Target, a bacterial DUF3024 domain-containing protein: MRNELDLSFRVQGQSVEIFEIRPMWREPDKKIEGSVAKATYVKTSKVWKVYWQRADLKWHSYKPNPQVKTLAEFLEVVDRDEYACFFG

Starting antibody Fv: VH: EVKLVESGGDLVKPGGSLKLSCAASGFTFSRYYMSWVRQTPDKRLEWVATISSGGSSTYYPDSVKGRFTISRDNAKNTLYLQMSSLKSEDTAMYYCARLMITTRGLFYYWGQGTTVTVSS VL: DIELTQSPSSLTVTAGEKVTMSCKSSQSLYRSSNGVDYLTWYQQKPGQPPKLLIYWASIRASGVPDRFTGSGSGRDFTLTISSVQAEDLAVYYCQNSLTDPTTFGAGTKLELK

Predicted starting complex, target first:
């Protein structure tokens, strides 16, 4: 079976999280989720703070764009993956 | 900058075949779902085909299923559409589109299009 | 297949006026698993390919001016241009991006006096 990048997202409160969906190696009927990126809206400053998940499985500020003004900008930052942080 | 350039549009007779190409640059081509979308002379837009980032899954509406084949060469950054058994209804401007990585079905970048005319 | 009905088919307005156009879906475009309405708007200026304008019913794509607002949910969606500019002359299409096949409305043509 060919490996492909399969992504989804969820909205939880003021956060949007992007995660990767992959079949389990020994149980291809089952799916696992791996966190990729999230953005959290800060109402007082009206910005989205951008995070990515590193190998330590912790959320880190995305230093190239630590905040963006709109959700669309966050989705586009992840889409471009300019520094190969989100999808390696 | 993301750039998509279609080519291969031509005048063909009904029942004929034609292969369209789309040259991609400005992004990591192999990470993205790609689609063909056409615009008929009455200006209606119709989705034609979608291919997964690695090429293992392809999707078509009933109107072209069995006649059109979408494919890609990730080493050449090129998307293809092989059309066969062409009908007059297939006359359209054919656009190459890159989907947004997080939302399938969303055509974020479009090429300039290439014109296919099916006429006797 | 989901049908999208856009109205009106065309509009003629004066620059600076507010414009509202409708897209109605034969079925709900809401996906409860992620809380999003999968309605997309495109702008197509004469001689150009379509350009993404709004997705998820209300999210403006990057570079789209604030005067464009998408709203609505479920089956009923609206695109509003708060103060029409000369460069807004275009056909506006809505798209169902929820289901297979993905489908488009017939478009609303915006003309300026």
């Amino acid at each position: 079976m060919r490996n492909e990048l399969d992504l989804s997202f969820r909205v939880q409160g003021q956060s949007v999280e992007i995660f990767e969906i992959r079949p389990m190696w020994r149980e291809p009927d089952k799916k696992i989720e791996g966190s990729v990126a999230k953005a959290t809206y800060v109402k007082t400053s009206k910005v989205w703070k951008v995070y990515w998940q590193r190998a330590d499985l912790k959320w880190h500020s995305y230093k190239p764009n630590p905040q963006v003004k709109t959700l669309a900008e966050f989705l586009e930052v992840v889409d471009r993956d300019e520094y190969a942080c989100f999808f390696g | 900058e993301v750039k998509l350039v279609e080519s291969g549009g031509d005048l063909v007779k009904p029942g004929g075949s034609l292969k369209l190409s789309c040259a991609a640059s400005g992004f990591t081509f192999s990470r993205y779902y790609m689609s063909w979308v056409r615009q008929t002379p009455d200006k209606r837009l119709e989705w034609v085909a979608t291919i997964s980032s690695g090429g293992s899954s392809t999707y078509y509406p009933d109107s072209v299923k069995g006649r059109f084949t979408i494919s890609r060469d990730n080493a050449k950054n090129t998307l293809y559409l092989q059309m066969s058994s062409l009908k007059s209804e297939d006359t359209a401007m054919y656009y190459c589109a890159r989907l947004m990585i997080t939302t399938r079905g969303l055509f974020y970048y479009w090429g300039q299009g290439t014109t296919v005319t099916v006429s006797s | 297949d989901i049908e999208l009905t856009q109205s009106p088919s065309s509009l003629t307005v004066t620059a600076g006026e507010k414009v509202t156009m409708s897209c109605k879906s034969s079925q709900s475009l809401y996906r409860s698993s992620n809380g999003v309405d999968y309605l997309t708007w495109y702008q197509q200026k004469p001689g150009q390919p379509p350009k993404l304008l709004i997705y998820w019913a209300s999210i403006r794509a990057s570079g789209v001016p604030d005067r464009f607002t998408g709203s609505g949910s479920g089956r009923d969606f609206t695109l509003t241009i708060s103060s029409v500019q000369a460069e807004d002359l275009a056909v506006y299409y809505c798209q169902n991006s929820l289901t297979d096949p993905t489908t488009f409305g017939a478009g609303t043509k915006l003309e300026l006096k």

The site combined a hydrophobic patch, including strand residues L7, F9 and I18 and helix residues L71 and L75, with the acidic residues E4, D6, E76 and D79. In the starting design, CDR-H3 reached into the patch, CDR-H2 held target E4, and the light chain covered target F9 and part of the helix. Numbering runs sequentially along each chain and follows no antibody scheme. All structures and outcomes here are model-based predictions, untested by experiment. Each variant was built on the best design so far, called the incumbent.

The first variant combined heavy-chain M100R and Y108A with light-chain D37N. M100 had rested on target L75, Y108 had packed against and hydrogen-bonded to target E76, and D37 had no steady partner. Swapped into the incumbent, these edits impaired predicted binding. The antibody could not be placed reliably, so there were no new contacts to read. Removing most of the side chain at heavy-chain 108 may have hurt, but no single edit could be blamed.

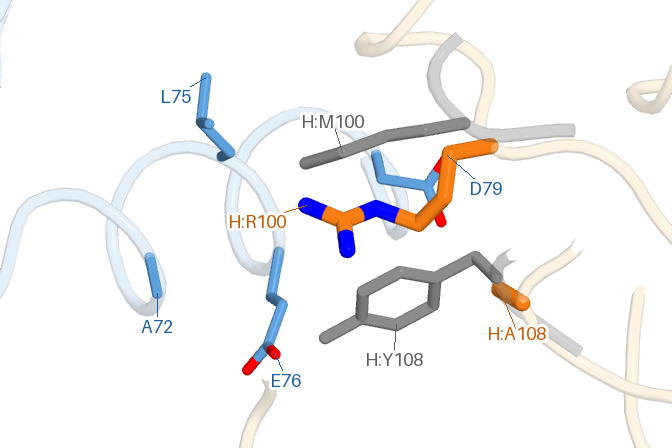
Heavy-chain M100R and Y108A near target A72, L75, E76 and D79, with old side chains in gray, new ones in orange and target residues in blue. These views use one predicted model apiece and draw its polar contacts as dashes; the text counts only contacts that most of the models share.

Heavy-chain S53I changed a CDR-H2 serine whose backbone had hydrogen-bonded to target E4. With the incumbent as the baseline, predicted affinity stayed about level, and the edit was not kept. The isoleucine lost that bond and leaned on target N3, while heavy-chain M100 gained contact with target E76. The added packing may have roughly repaid the lost bond.

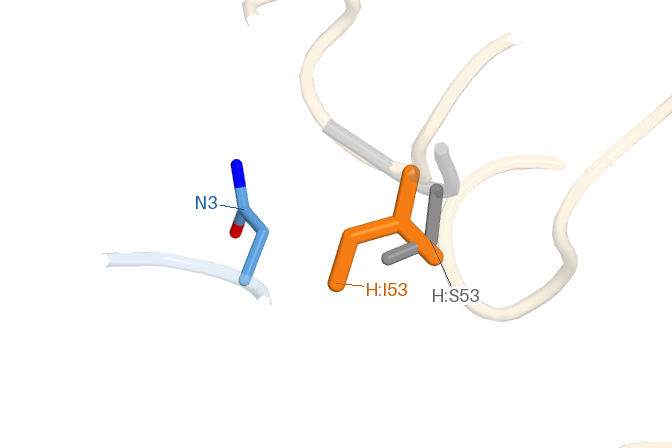
Heavy-chain S53I beside target N3, with the old binder laid onto the new pose.

Light-chain W56Y replaced a CDR-L2 tryptophan that had spanned target F9, L71 and L75. The prediction: little change in binding, so the tryptophan stayed. The smaller tyrosine kept only the F9 contact, suggesting that an aromatic ring against F9 mattered more than the extra reach to the helix.

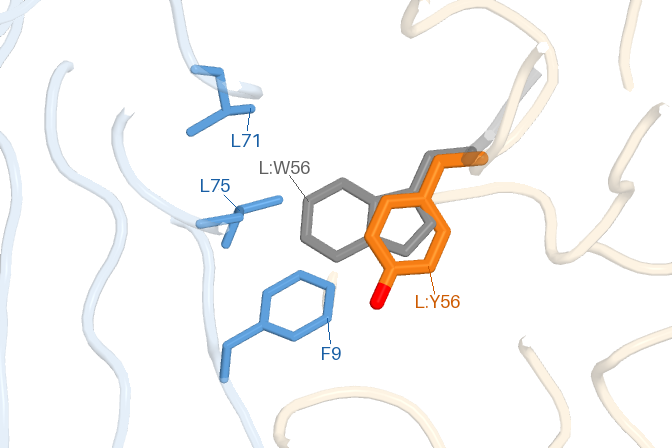
Light-chain W56Y with target F9, L71 and L75.

Next came heavy-chain S57R and R98T with light-chain S62D. S57 had grazed target E4, R98 had formed a salt bridge with target D79, and S62 had hydrogen-bonded to target E76 through both backbone and side chain. Versus the incumbent, this variant was predicted to bind worse. No dependable pose emerged, but charge offered a plausible explanation: the edits took a positive partner away from D79 and put a carboxylate near E76.

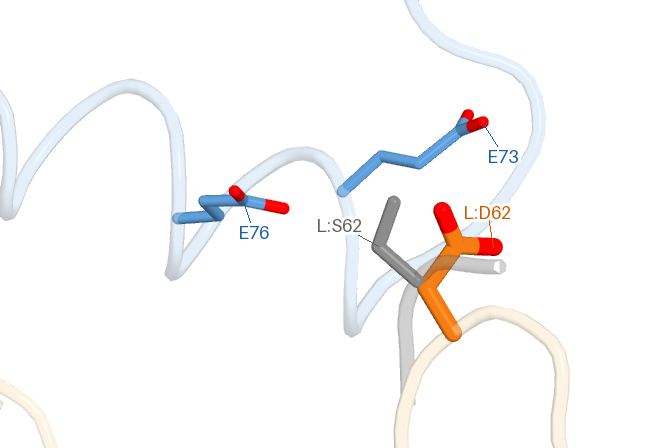
Light-chain S62D near target E73 and E76.

Heavy-chain R98Y then changed only the arginine that had paired with target D79. Placed in the incumbent, it weakened modelled binding and left the pose uncertain. Because this edit stood alone, it showed that the position mattered. Tyrosine can donate a hydrogen bond but cannot balance a carboxylate's charge, so the missing salt bridge was the likely cause.

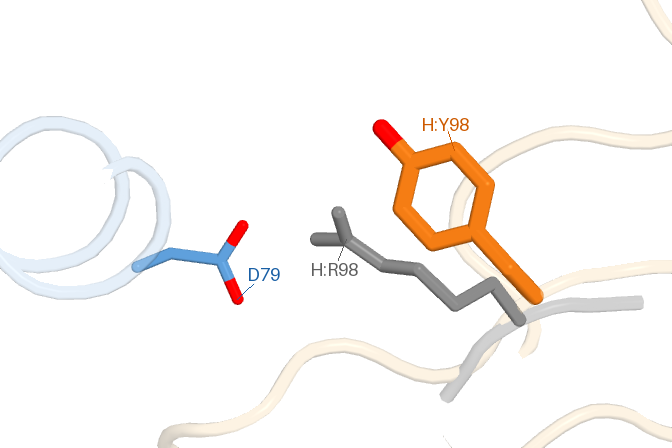
Heavy-chain R98Y beside target D79.

Another variant made three heavy-chain edits in CDR-H3: M100R, T102I and Y108F. The old residues had contacted target L75, I18 and E76, respectively. Taking the incumbent as the baseline, computed affinity was about unchanged, and none was carried forward. R100 lay against target E76 and D79 without forming a salt bridge, and I102 touched target I18, V78 and D79. F108, lacking the hydroxyl, had no lasting contact. Gains and losses may have cancelled. Arginine at heavy-chain 100 was evidently tolerable in this company, making it a weaker suspect for the first variant's decline.

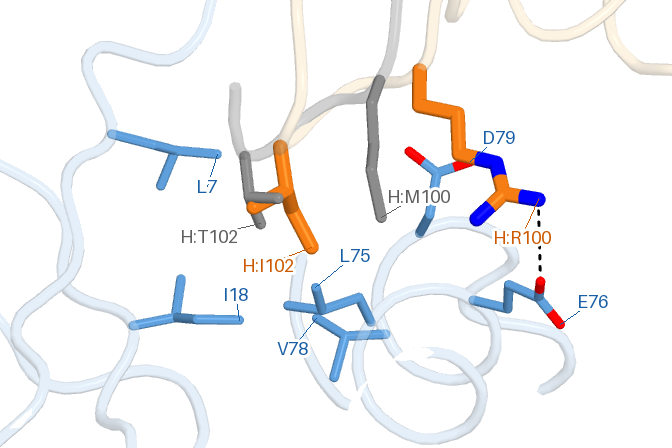
Heavy-chain T102I and M100R among target L7, I18, L75, E76, V78 and D79.

Heavy-chain G54W and I101L were tried with light-chain Y55N. The G54 backbone had bonded to target E4, and Y55, a framework residue, had rested on target L75. I101 had nestled among target L5, L7, D79 and F87, with a backbone hydrogen bond to D79. The modelled result: a worse binder, with no trustworthy placement. Leucine branches differently from isoleucine and might have fitted poorly, though crowding CDR-H2 or removing the ring from L75 could equally have been responsible.

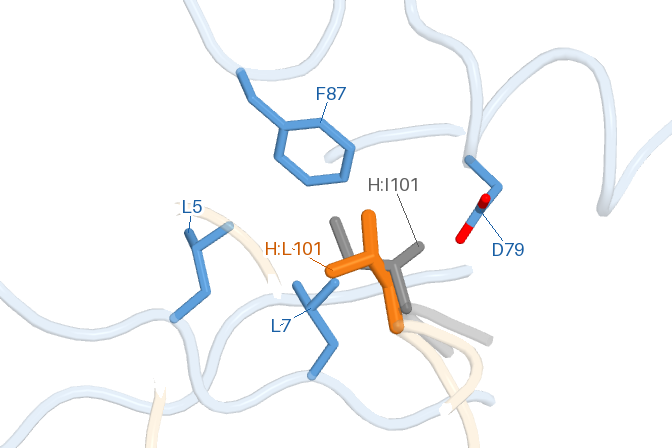
Heavy-chain I101L with target L5, L7, D79 and F87.

Light-chain I59V shortened a CDR-L2 residue that had touched target A72. Versus the incumbent, it was expected to bind about equally well and was not adopted. Valine still reached A72, so isoleucine's extra carbon probably contributed little.

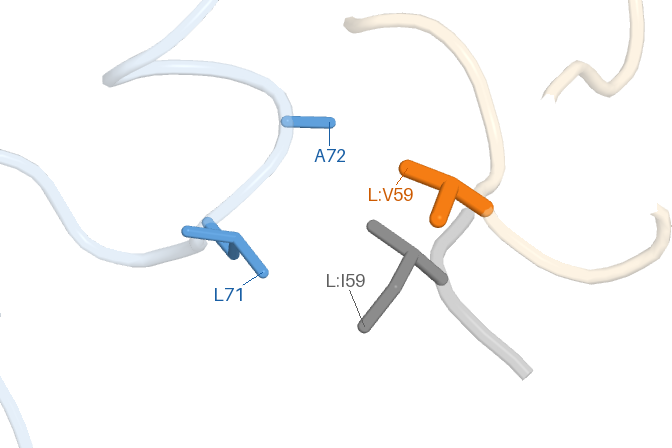
Light-chain I59V near target L71 and A72.

Heavy-chain S56G, T102I and Y108L followed. S56 had hydrogen-bonded to target E4 through backbone and side chain, T102 had touched target I18, and Y108 had engaged target E76. Swapped into the incumbent, the edits boosted predicted binding, and this variant became the new incumbent. G56 retained the backbone bond, I102 packed against target I18, L75 and V78, and L108 only brushed target D79. Replacing threonine's hydroxyl with hydrocarbon plausibly suited that nonpolar patch. However, T102I had already appeared in a variant that brought no gain, so the accompanying edits mattered too.

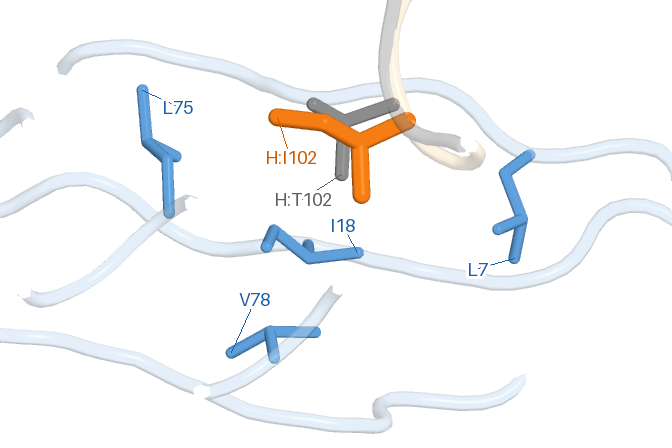
Heavy-chain T102I with target L7, I18, L75 and V78.

On this new background came heavy-chain R31I, I102Y and T103K. R31 had formed a salt bridge with target D81 and lain against target F87, I102 had contacted target I18, L75 and V78, and T103 had no regular partner. With the incumbent as the baseline, predicted affinity fell sharply, and the binding geometry was unresolved. Tyrosine may have been too bulky for the space isoleucine filled, and the loss of R31's polar contact may have added to the cost.

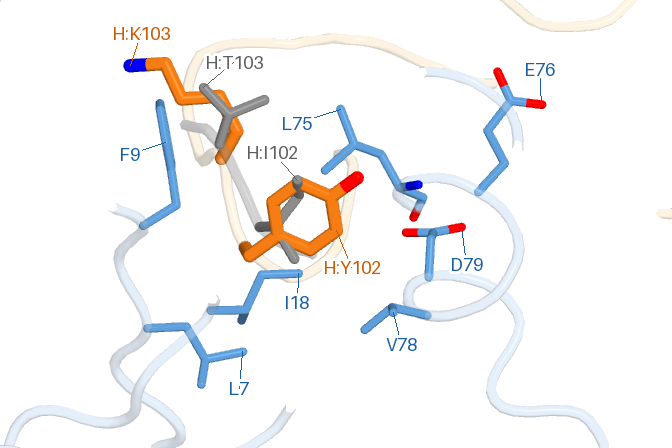
Heavy-chain I102Y and T103K among target L7, F9, I18, L75, E76, V78 and D79.

Heavy-chain G54Y and G56S were combined with light-chain Y55R. G54 had skimmed target E4, the G56 backbone had bonded to it, and Y55 had covered target A72 and L75. The prediction: a far worse binder, with no settled pose. G56S merely restored the starting residue, so suspicion fell more on a charge facing nonpolar side chains or a ring replacing a loop glycine. Heavy-chain 54 and light-chain 55 had again changed together, leaving their effects inseparable.

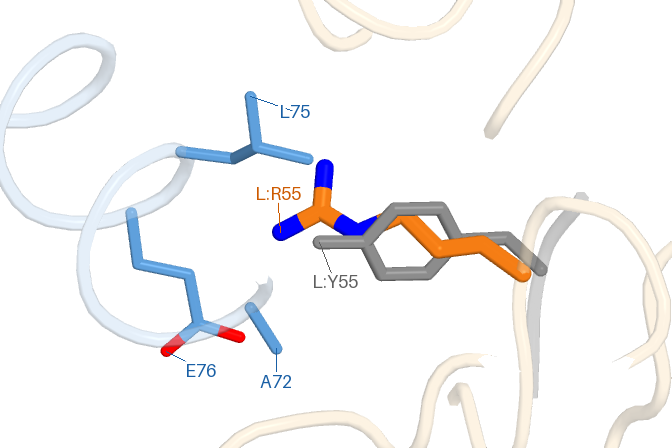
Light-chain Y55R near target A72, L75 and E76, with the variant laid onto the earlier design's pose.

Light-chain V36W, Y55V and W56M altered residues facing the hydrophobic patch. V36 had touched target F9, Y55 target A72 and L75, and W56 both F9 and L75. Versus the incumbent, the variant bound far worse in the model and could not be positioned with confidence. All the replacements were hydrophobic, which suggested that shape counted too: a small side chain had become bulky while two aromatic ones had been removed.

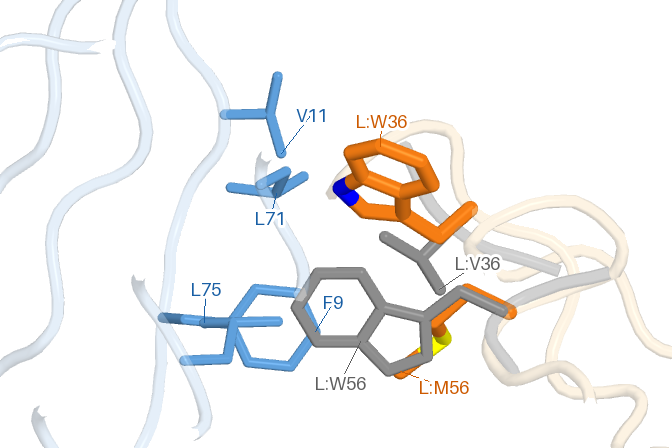
Light-chain V36W and W56M near target F9, V11, L71 and L75, with the variant laid onto the earlier design's pose.

Heavy-chain S53R and L99A came with light-chain S58A. S53 had only glancing contact with target E4 and L5, as had L99 with target D79, while S58 had no steady contact. Introduced into the incumbent, these edits strengthened predicted binding, and all three were carried forward. R53 hydrogen-bonded to the backbone of target L5, A99 still grazed D79, and A58 remained unengaged. Heavy-chain M100 lost its packing against D79. The arginine's reach and positive charge near an acidic stretch were the likeliest explanation, although indirect effects of the alanines could not be excluded.

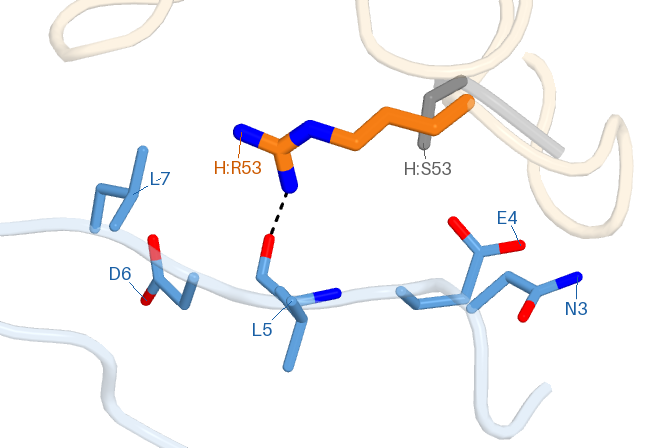
Heavy-chain S53R alongside target N3, E4, L5, D6 and L7.

Light-chain Y38F removed the hydroxyl from a CDR-L1 tyrosine that had scarcely reached target F9. With the incumbent as the baseline, it raised predicted affinity greatly and was kept. The phenylalanine packed against F9, and nearby light-chain N34 gained hydrogen bonds to target S8 and the F9 backbone, plus a backbone-to-backbone bond with target V11. Losing the hydroxyl probably let the loop settle more closely along the target strand, so a small edit had effects well beyond its own side chain.

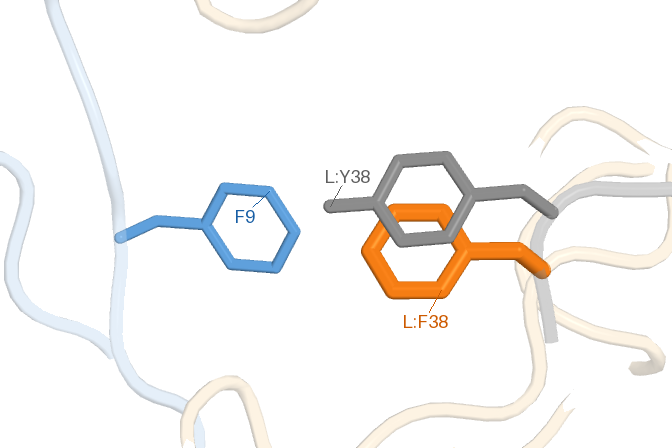
Light-chain Y38F beside target F9.

Heavy-chain M100L and T103D were joined by light-chain S97A. M100 by then only brushed target L75 and D79, and the other two had no consistent contact. The computed outcome: essentially no change in binding, so the incumbent stood. L100 packed against D79, while D103 and A97 found no partners, suggesting that these positions contributed little in this setting.

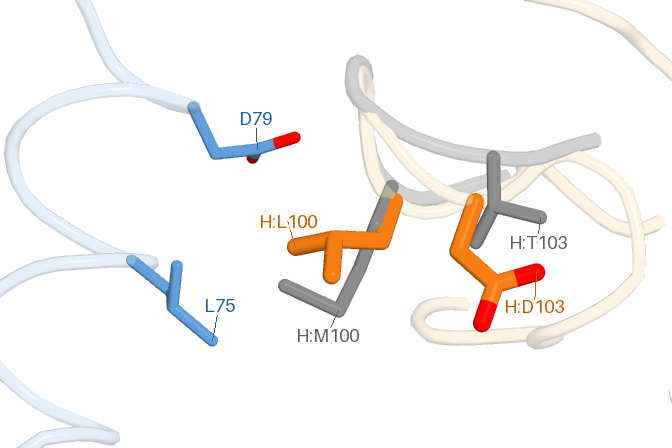
Heavy-chain M100L and T103D near target L75 and D79.

The best design overall carried heavy-chain S53R, S56G, L99A, T102I and Y108L with light-chain Y38F and S58A. It was predicted to bind far better than the start, and its interface was modelled with confidence.

Its sequence: VH: EVKLVESGGDLVKPGGSLKLSCAASGFTFSRYYMSWVRQTPDKRLEWVATISRGGGSTYYPDSVKGRFTISRDNAKNTLYLQMSSLKSEDTAMYYCARAMIITRGLFLYWGQGTTVTVSS VL: DIELTQSPSSLTVTAGEKVTMSCKSSQSLYRSSNGVDFLTWYQQKPGQPPKLLIYWAAIRASGVPDRFTGSGSGRDFTLTISSVQAEDLAVYYCQNSLTDPTTFGAGTKLELK

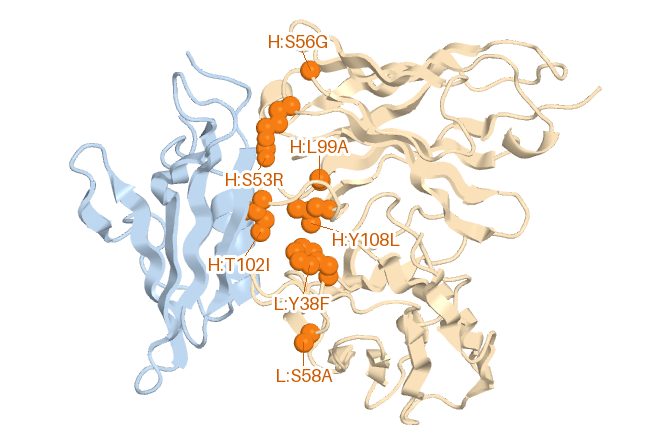
The whole final complex, with the target in pale blue, the binder in pale orange and side chains that differ from the start as orange spheres.

Against this target, the predictions favored closely fitted nonpolar side chains over the hydrophobic patch. Heavy-chain I101 covered target L7 and F87, and heavy-chain I102 covered target F9, I18 and L75. Light-chain V36, F38 and W56 gathered around target F9, with phenylalanine strongly preferred to tyrosine at 38 and either tryptophan or tyrosine accepted at 56. Light-chain Y55 supplied a ring against target L75, and isoleucine or valine at light-chain 59 served for target A72.

Around that core, the predictions favored positive charge and hydrogen bonding. In the final model, heavy-chain R98 paired with target D79, heavy-chain R53 with target D6, and heavy-chain R31 bonded to the backbone of target F87 and G88. Light-chain N34 held the target strand, while serines at heavy-chain 52 and light-chain 62 bonded to target E4 and E76, respectively.

The clearest thing to avoid was losing the arginine at heavy-chain 98. With less certainty, because the edits came in groups, the predictions also argued against large rings at heavy-chain 54 and 102 or light-chain 36, removing the aromatic residues at light-chain 55 and 56, and placing an acid at light-chain 62, opposite target E76.